A binder for this site has to cover a chemically mixed surface. The target, a MarR family DNA-binding transcriptional regulator from an unclassified Curtobacterium, presents helices and loops where small alanines and threonines sit among histidines, arginines and leucines. Burying the greasy parts is usually favorable, but any polar group covered along the way needs a partner to replace the water it loses.

The target sequence: MTNTLTTLTTADRPAPVDDLDRVLQAFRALQTQHARVLTHQSALRGLHATDLRFLVFVAGADAGVTPKHASDHLELTTGAMTSLIDRLEQRGHIERRPNPGDRRSILVHLTPSGAAVAGEVAALYREAFRSGVDPADLARVAAALEAVGSALDRRR

The starting design, a 94-residue minibinder: MSEEEEERKELRAQFLFNVYQQLDKLIDFAIKNGMSAEEIRKVVKRLYKLIKKLLKENGADEEFLEQLKNVFEDAFDRIDAYEERRRREEGEGQ

Co-folded model of the target and the binder:
């Protein structure tokens, strides 16, 4: 301790709080809370956490999603995606429809009940952002998250 | 719903989240250390059987056991995806 304080140089001094480090720590904490919300919400509904991720993913699509697009996004095997689709259809949360752009594939759409589940989960995040972020800052926060997401996508 | 039921559901949700987190860390660590999907699957299967047995011995109902099963099925799906990625990477390297 004493020698660190008595021989201070820029390299030896305690660094000021680095806002980048603070953002990265906050991001990890947010990822943990996201996982907690998904685990809790899926358990309450008798679903897998991955089922909720799928429902939210489909809710964000205008024209439904193909199983391949969903499996690529969720990083699932074809078999796991088929099982997921089967159980969600059995529960009445999704339905298969013909794909007008490719007759050999299907599109998965949310039913009203699946849309309700996705909406209830989304509402938790909407409320968290509304209470945690000053409304005047929402556009800036959105732009920052989009830019970071784009940068991560370019570095695959 | 009674206050006791709410506390019970909260404790169950917290337990399931802890299991989920430990599985995620275990699988991530195992992959980074070069374990095969088969080896990882064996470890996870043994853990599932142990936790399921302990829950049954402590009076877990069918709903709670199903919730545990769902958590582990997601973990097995992740192991399967890892196995598929390795096969694709090996095929692309040829």
């Amino acid at each position: 301790m004493t020698n660190t304080l008595t021989t201070l140089t820029t390299a030896d001094r305690p660094a000021p709080v680095d806002d980048l480090d603070r953002v990265l720590q906050a991001f990890r904490a947010l990822q943990t809370q996201h996982a907690r919300v998904l685990t809790h919400q899926s358990a309450l509904r008798g679903l897998h956490a991955t089922d909720l991720r799928f429902l939210v993913f489909v809710a964000g699509a205008d024209a439904g999603v193909t199983p391949k697009h969903a499996s690529d996004h969720l990083e699932l095997t074809t078999g796991a995606m088929t099982s997921l689709i089967d159980r969600l259809e059995q529960r009445g949360h999704i339905e298969r429809r013909p794909n007008p752009g490719d007759r050999r594939s299907i599109l998965v759409h949310l039913t009203p009940s699946g849309a309700a589940v996705a909406g209830e989960v989304a509402a938790l995040y909407r409320e968290a952002f509304r209470s945690g972020v000053d409304p005047a800052d929402l556009a800036r926060v959105a732009a920052a998250l989009e830019a970071v997401g784009s940068a991560l996508d370019r570095r695959r | 719903m009674s206050e006791e039921e709410e506390e019970r559901k909260e404790l169950r949700a917290q337990f399931l989240f802890n299991v989920y987190q430990q599985l995620d860390k275990l699988i991530d660590f195992a992959i980074k250390n070069g374990m095969s999907a088969e080896e990882i699957r064996k470890v996870v299967k043994r853990l599932y059987k142990l936790i399921k047995k302990l829950l049954k011995e402590n009076g877990a109902d069918e709903e709670f056991l199903e919730q545990l099963k769902n958590v582990f099925e997601d973990a097995f799906d992740r192991i399967d995806a890892y196995e598929e990625r390795r096969r694709r990477e090996e095929g692309e390297g040829q």

All structures here come from models, and every effect on binding is predicted by evaluating those modelled interfaces, not measured.

The binder engages the target with two helices. On its first helix, A13 rests against target H40, and F17 lies across target A35, R36 and T39. On its third, Q67 hydrogen-bonds to the backbone of target A43, while N70, E73 and D74 gather around target H48. Farther along, binder D77 meets target A80 and binder E84 meets target T77. Each variant is built on the working design, the best so far, and compared with it.

The first variant combines F17Y, D77E and D80N, and it ranks far worse. The model can no longer place the binder reliably. Tyrosine adds a hydroxyl to the ring that covered target A35, R36 and T39, glutamate lengthens the acid beside target A80, and asparagine removes a charge near target T77. All look conservative, and the loss cannot be assigned to any one of them.

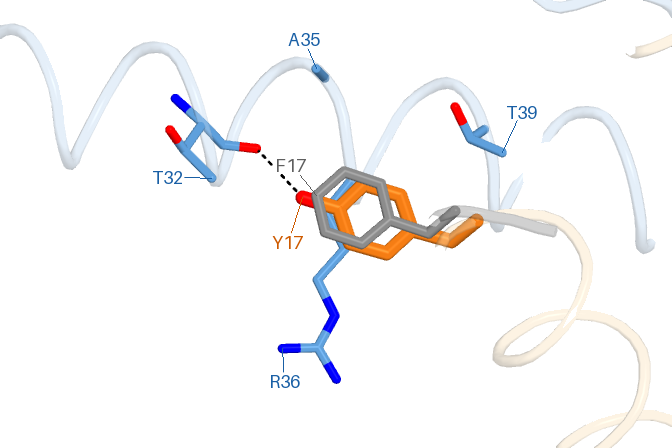
F17Y beside target T32, A35, R36 and T39, with the old side chain in gray, the new one in orange and target residues in blue. These views use one predicted model apiece and draw its polar contacts as dashes; some don't hold up in repeat predictions, and the text doesn't count them.

E62A leaves the ranking about where it was. This third-helix position makes no lasting contact with the target as either glutamate or alanine, so its charge seems dispensable. The starting sequence remains the working design.

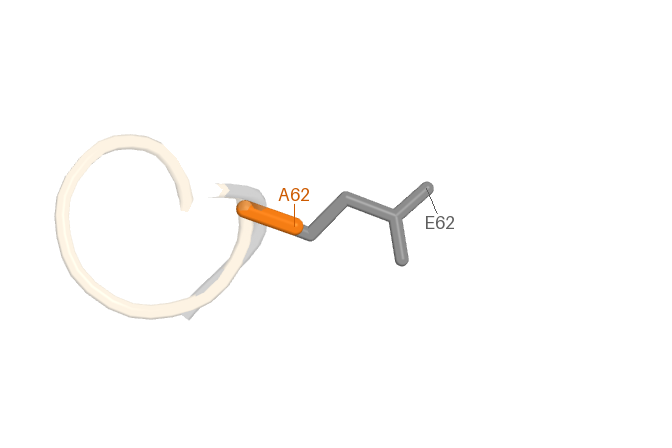
E62A, with no target residue near enough to show.

Together, L16E, A81I and E84A are predicted to impair binding severely, and the binder has no dependable placement. L16, which grazed target T39 and A43, becomes charged. A81 gains a bulky branch near target E75 and T77, and E84 loses most of the side chain that leaned on T77. Any of these could be responsible.

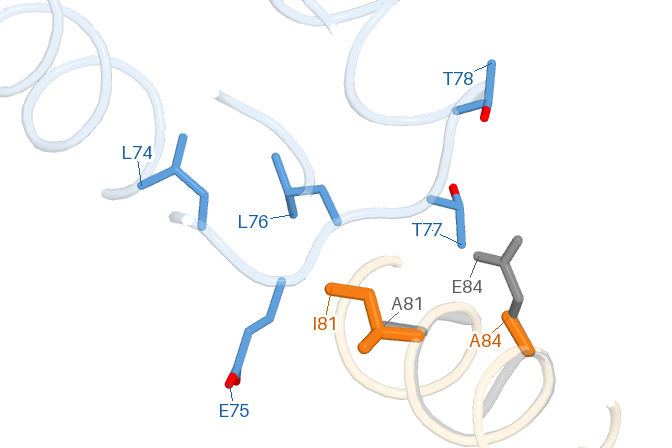
A81I and E84A laid onto the earlier design's pose, near target residues L74 to T78.

Q67Y ranks worse. Like glutamine, tyrosine lies against target A43 and hydrogen-bonds to its backbone. It also reaches target G46, and binder E10 settles against target H40. These added contacts don't explain the decline, but they show that touching more of the target need not help.

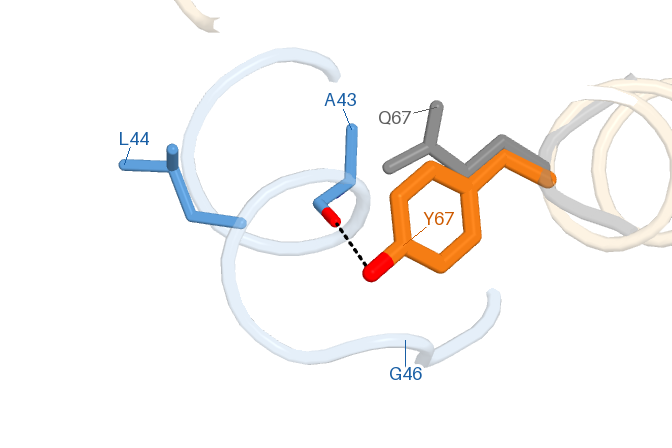
Q67Y next to target A43, L44 and G46.

The combination of N70F, D77L and E84Q is expected to reduce affinity. F70 spreads from target H48 onto G46 and L47, and L77 adds target T50 and L76 to its contact with A80. Binder Y20 also meets target A35, while Q84 keeps only a faint hold on T77. One possible reading is that the extra hydrophobic coverage fails to compensate for removing polar groups, including two acids, though the mutations are not separated.

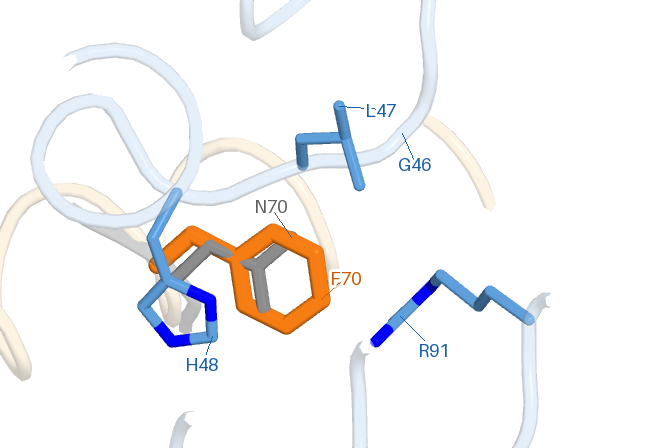
N70F among target G46, L47, H48 and R91.

With K9Q, predicted binding is essentially unchanged. Neither side chain at this first-helix position stays in touch with the target, and the mutation is not kept.

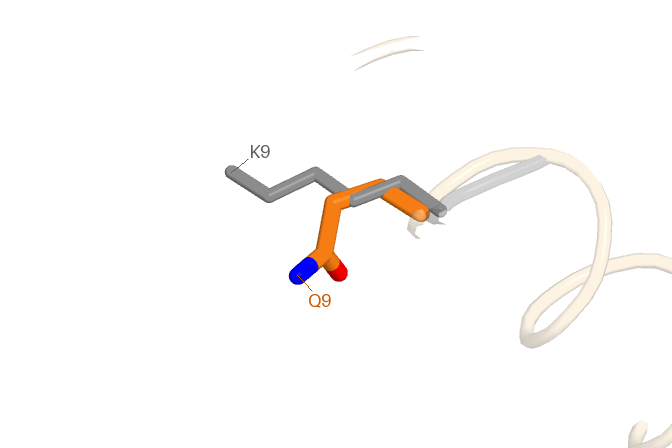
K9Q, with no target residue within drawing range.

D74L ranks far worse, leaving the binding geometry uncertain. The aspartate sits against target H48 and hydrogen-bonds to the backbone of A49 and T50, as well as to the T50 side chain. That arrangement resembles a helix cap, in which a carboxylate satisfies exposed backbone amides at the start of a helix. Leucine is similar in size but cannot accept hydrogen bonds, which probably explains the loss.

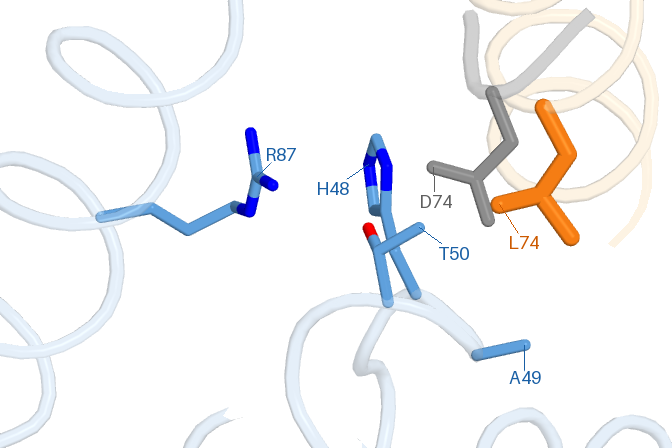
D74L facing target H48, A49, T50 and R87.

A variant carrying F17E, N70V and E84H is predicted to impair binding greatly, and no trustworthy complex emerges. It swaps the ring over target A35, R36 and T39 for an acid, puts a branched hydrophobe beside target H48, and removes the acid at target T77. Glutamate might in principle pair with R36, but nothing here suggests that this rescues the combination.

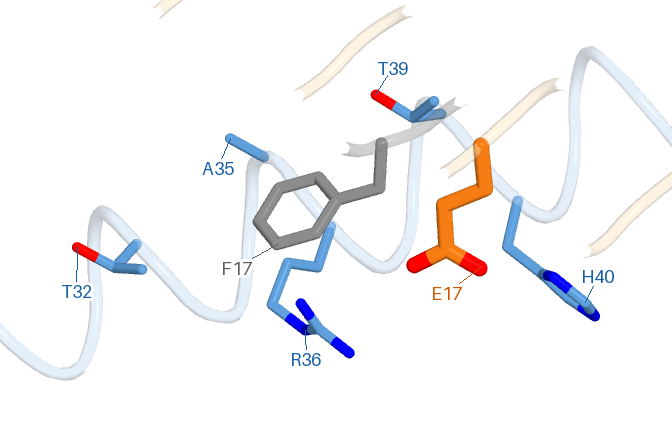
F17E alongside target T32, A35, R36, T39 and H40.

D80S makes no appreciable difference to the ranking. Aspartate and serine both just skim target T77, so this edge position apparently does not need a negative charge. The working design keeps D80.

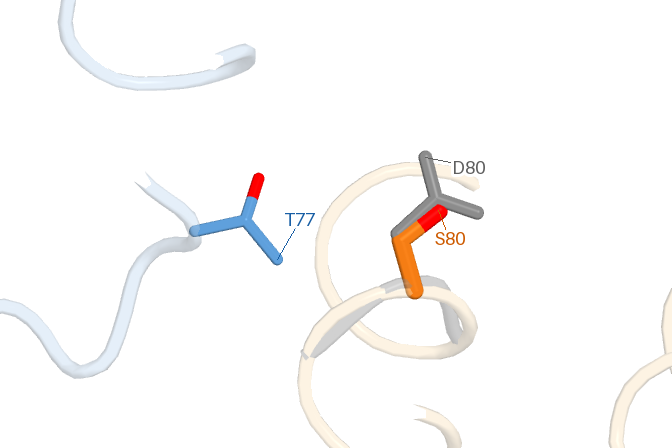
D80S near target T77.

Introducing A13F, F17L and E73N together is expected to reduce affinity sharply, with the model unsure where the binder belongs. A large ring arrives against target H40, the ring over A35, R36 and T39 disappears, and the hydrogen-bond partner of target H48 becomes shorter and neutral. With all of these disturbed at once, the individual costs are unknown.

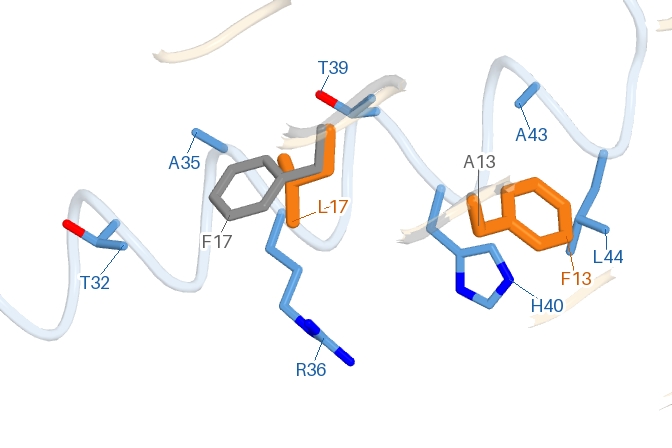
F17L and A13F laid onto the earlier design's pose, along the target stretch from T32 to L44.

L54A, N58K and E62A together rank better, and all three enter the working design. None has a lasting target contact before or after: 54 and 58 lie on the binder's second helix, and 62 on its third. The new contacts appear on the first helix, where F17 extends to target T32 and Y20 settles on target A35. The mutations may subtly alter how the helices sit together. E62A was neutral alone, which hints at a role for the others, but no single mutation can take the credit.

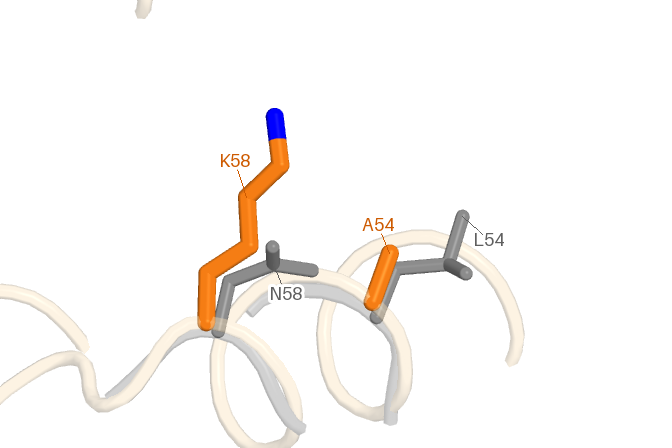
L54A and N58K, with no target residue close enough to appear.

A54M ranks about level with this new working design. Methionine, like alanine, stays clear of the target. Since a long side chain can return at little cost, smallness at 54 seems unlikely to explain the previous gain. Alanine stays.

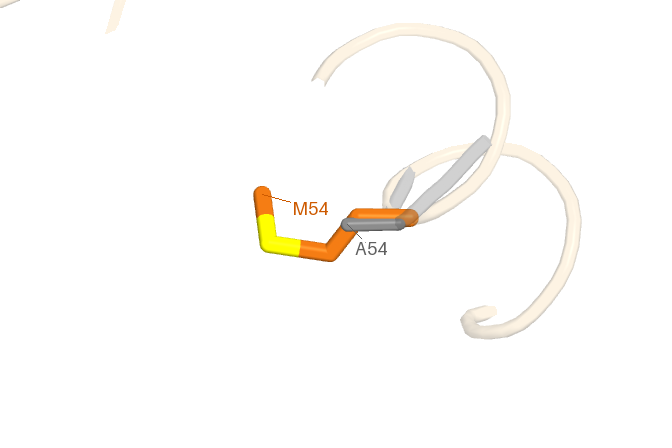
A54M, with no target residue nearby to draw.

The set L16M, E73K and A81K is predicted to impair binding heavily, and the complex cannot be modelled with confidence. It reverses the charge of the residue that hydrogen-bonded to target H48, adds a long cation near target E75 and T77, and changes the hydrophobe bordering T39 and A43. The charge reversal is a plausible suspect, although it is not tested alone.

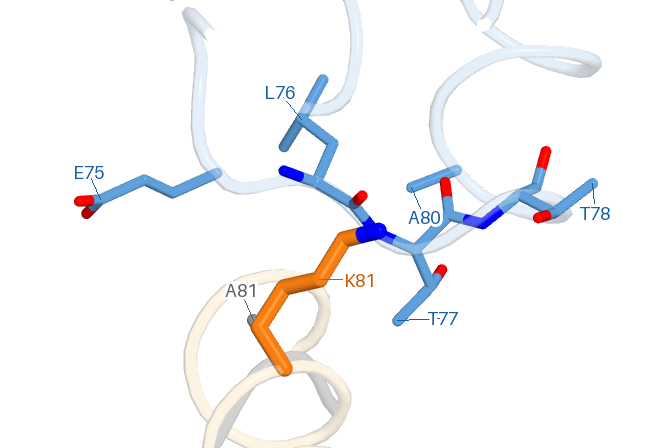
A81K laid onto the earlier design's pose, near target E75, L76, T77, T78 and A80.

On its own, E73F ranks far worse. The ring lies against target H48, but the glutamate's hydrogen bond is gone. Binder N70 and D74 pick up contacts with target L47 and A49, while binder D77 loses A80. Histidine can take either an aromatic neighbor or a polar partner, and this one appears to favor the polar partner.

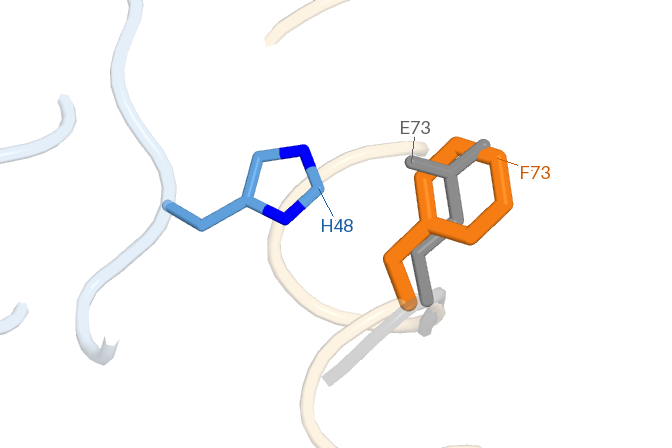
E73F against target H48.

A large drop in affinity is expected from E10N, D80V and A81S. Position 10 still only brushes target H40, V80 now rests on target T77, and S81 lightly touches E75, L76 and T77. Binder N70 and D74 even gain hydrogen bonds to target H48, and E73 presses closer to it. These contacts don't account for the result. Because D80S was tolerated earlier, losing that charge alone seems an unlikely cause.

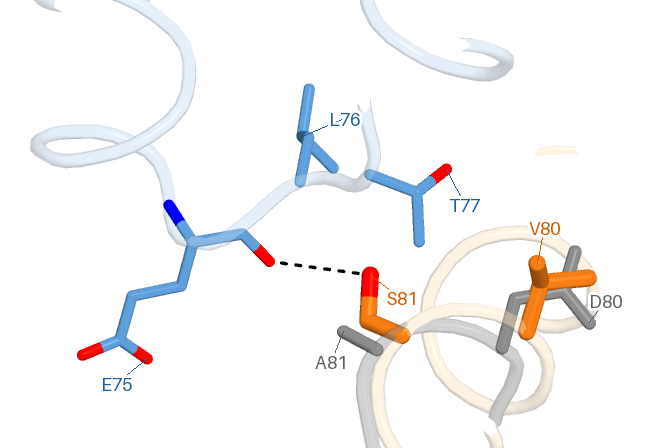
A81S and D80V beside target E75, L76 and T77.

K9Q, now made in the updated working design, again has little effect on the ranking. Position 9 grazes target L44 in this background, but does so with either side chain, and lysine is retained.

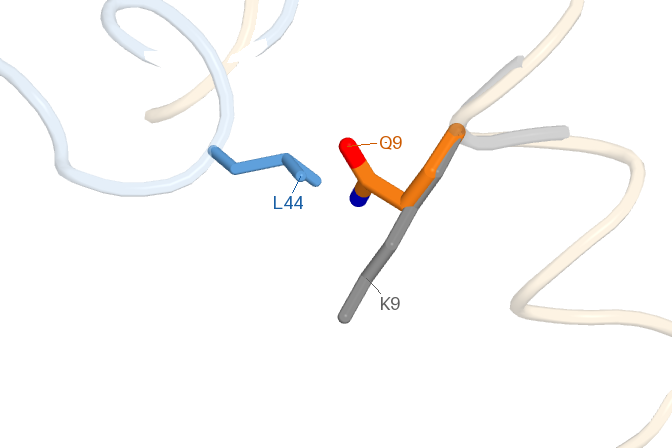
K9Q near target L44.

F17I is predicted to impair binding substantially. Isoleucine keeps target R36 and T39 and reaches H40, but it gives up T32 and A35. Binder Y20 loses A35 too, and a new hydrogen bond from binder E10 to H40 does not make up the difference. Hydrophobicity alone is evidently insufficient: phenylalanine's flat shape and reach probably suit this stretch of helix better than a compact branch.

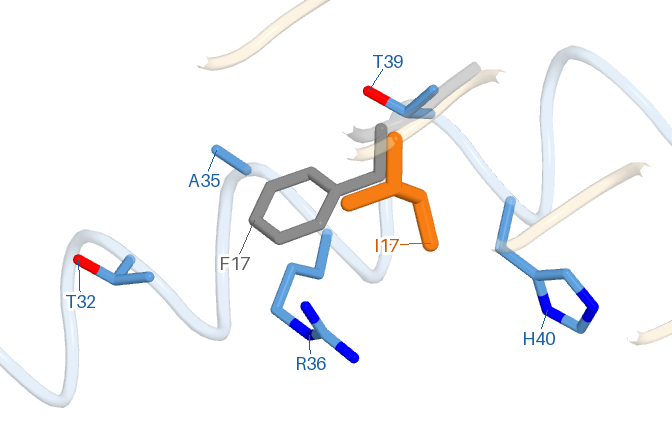
F17I against target T32, A35, R36, T39 and H40.

A13L is expected to enhance affinity and joins the working design. Alanine touched only target H40. Leucine keeps that contact and extends to target L44, while its backbone forms a hydrogen bond to H40. It probably fills space that alanine left open, pairing one leucine with another. The earlier variant containing A13F also changed F17 and E73, so it sets no clear size limit here.

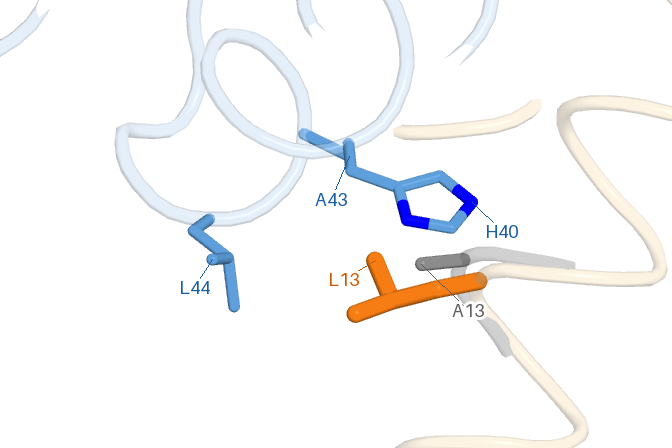
A13L beside target H40, A43 and L44.

The best design overall carries A13L, L54A, N58K and E62A. It ranks better than the start, and its interface is modelled with confidence.

Its sequence: MSEEEEERKELRLQFLFNVYQQLDKLIDFAIKNGMSAEEIRKVVKRLYKLIKKALKEKGADAEFLEQLKNVFEDAFDRIDAYEERRRREEGEGQ

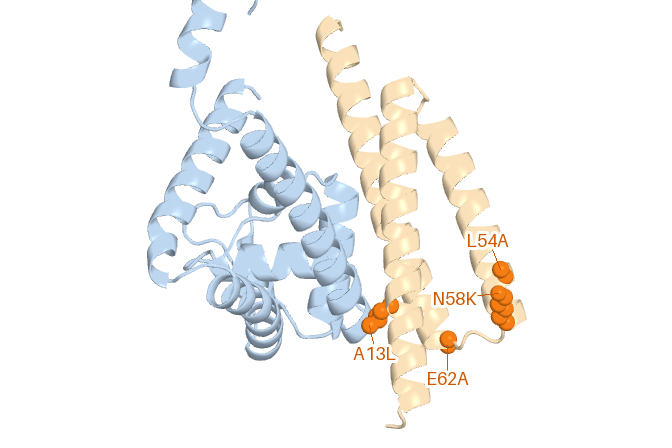
The final complex, with the target in pale blue, the binder in pale orange and side chains that differ from the start as orange spheres.

For this target, the predictions favor a binder with hydrophobic packing on one helix and well-placed polar groups on another. The first helix does best with leucine at 13 against target H40 and L44, and phenylalanine at 17 across T32, A35, R36 and T39, with Y20 alongside on A35. On the third helix, the clearest preferences are aspartate at 74, hydrogen-bonding to target A49 and T50, and glutamate at 73, hydrogen-bonding to H48. Glutamine is preferred to tyrosine at 67. N70, D77 and E84 complete the interface and are sensible to keep, though they were only changed in combinations.

Binder positions 9, 54, 62 and 80 tolerate the single mutations tried. The predictions argue against replacing the acids at 73 and 74 with hydrophobes, trading the ring at 17 for isoleucine, or assuming that a variant with more contacts will be a better one.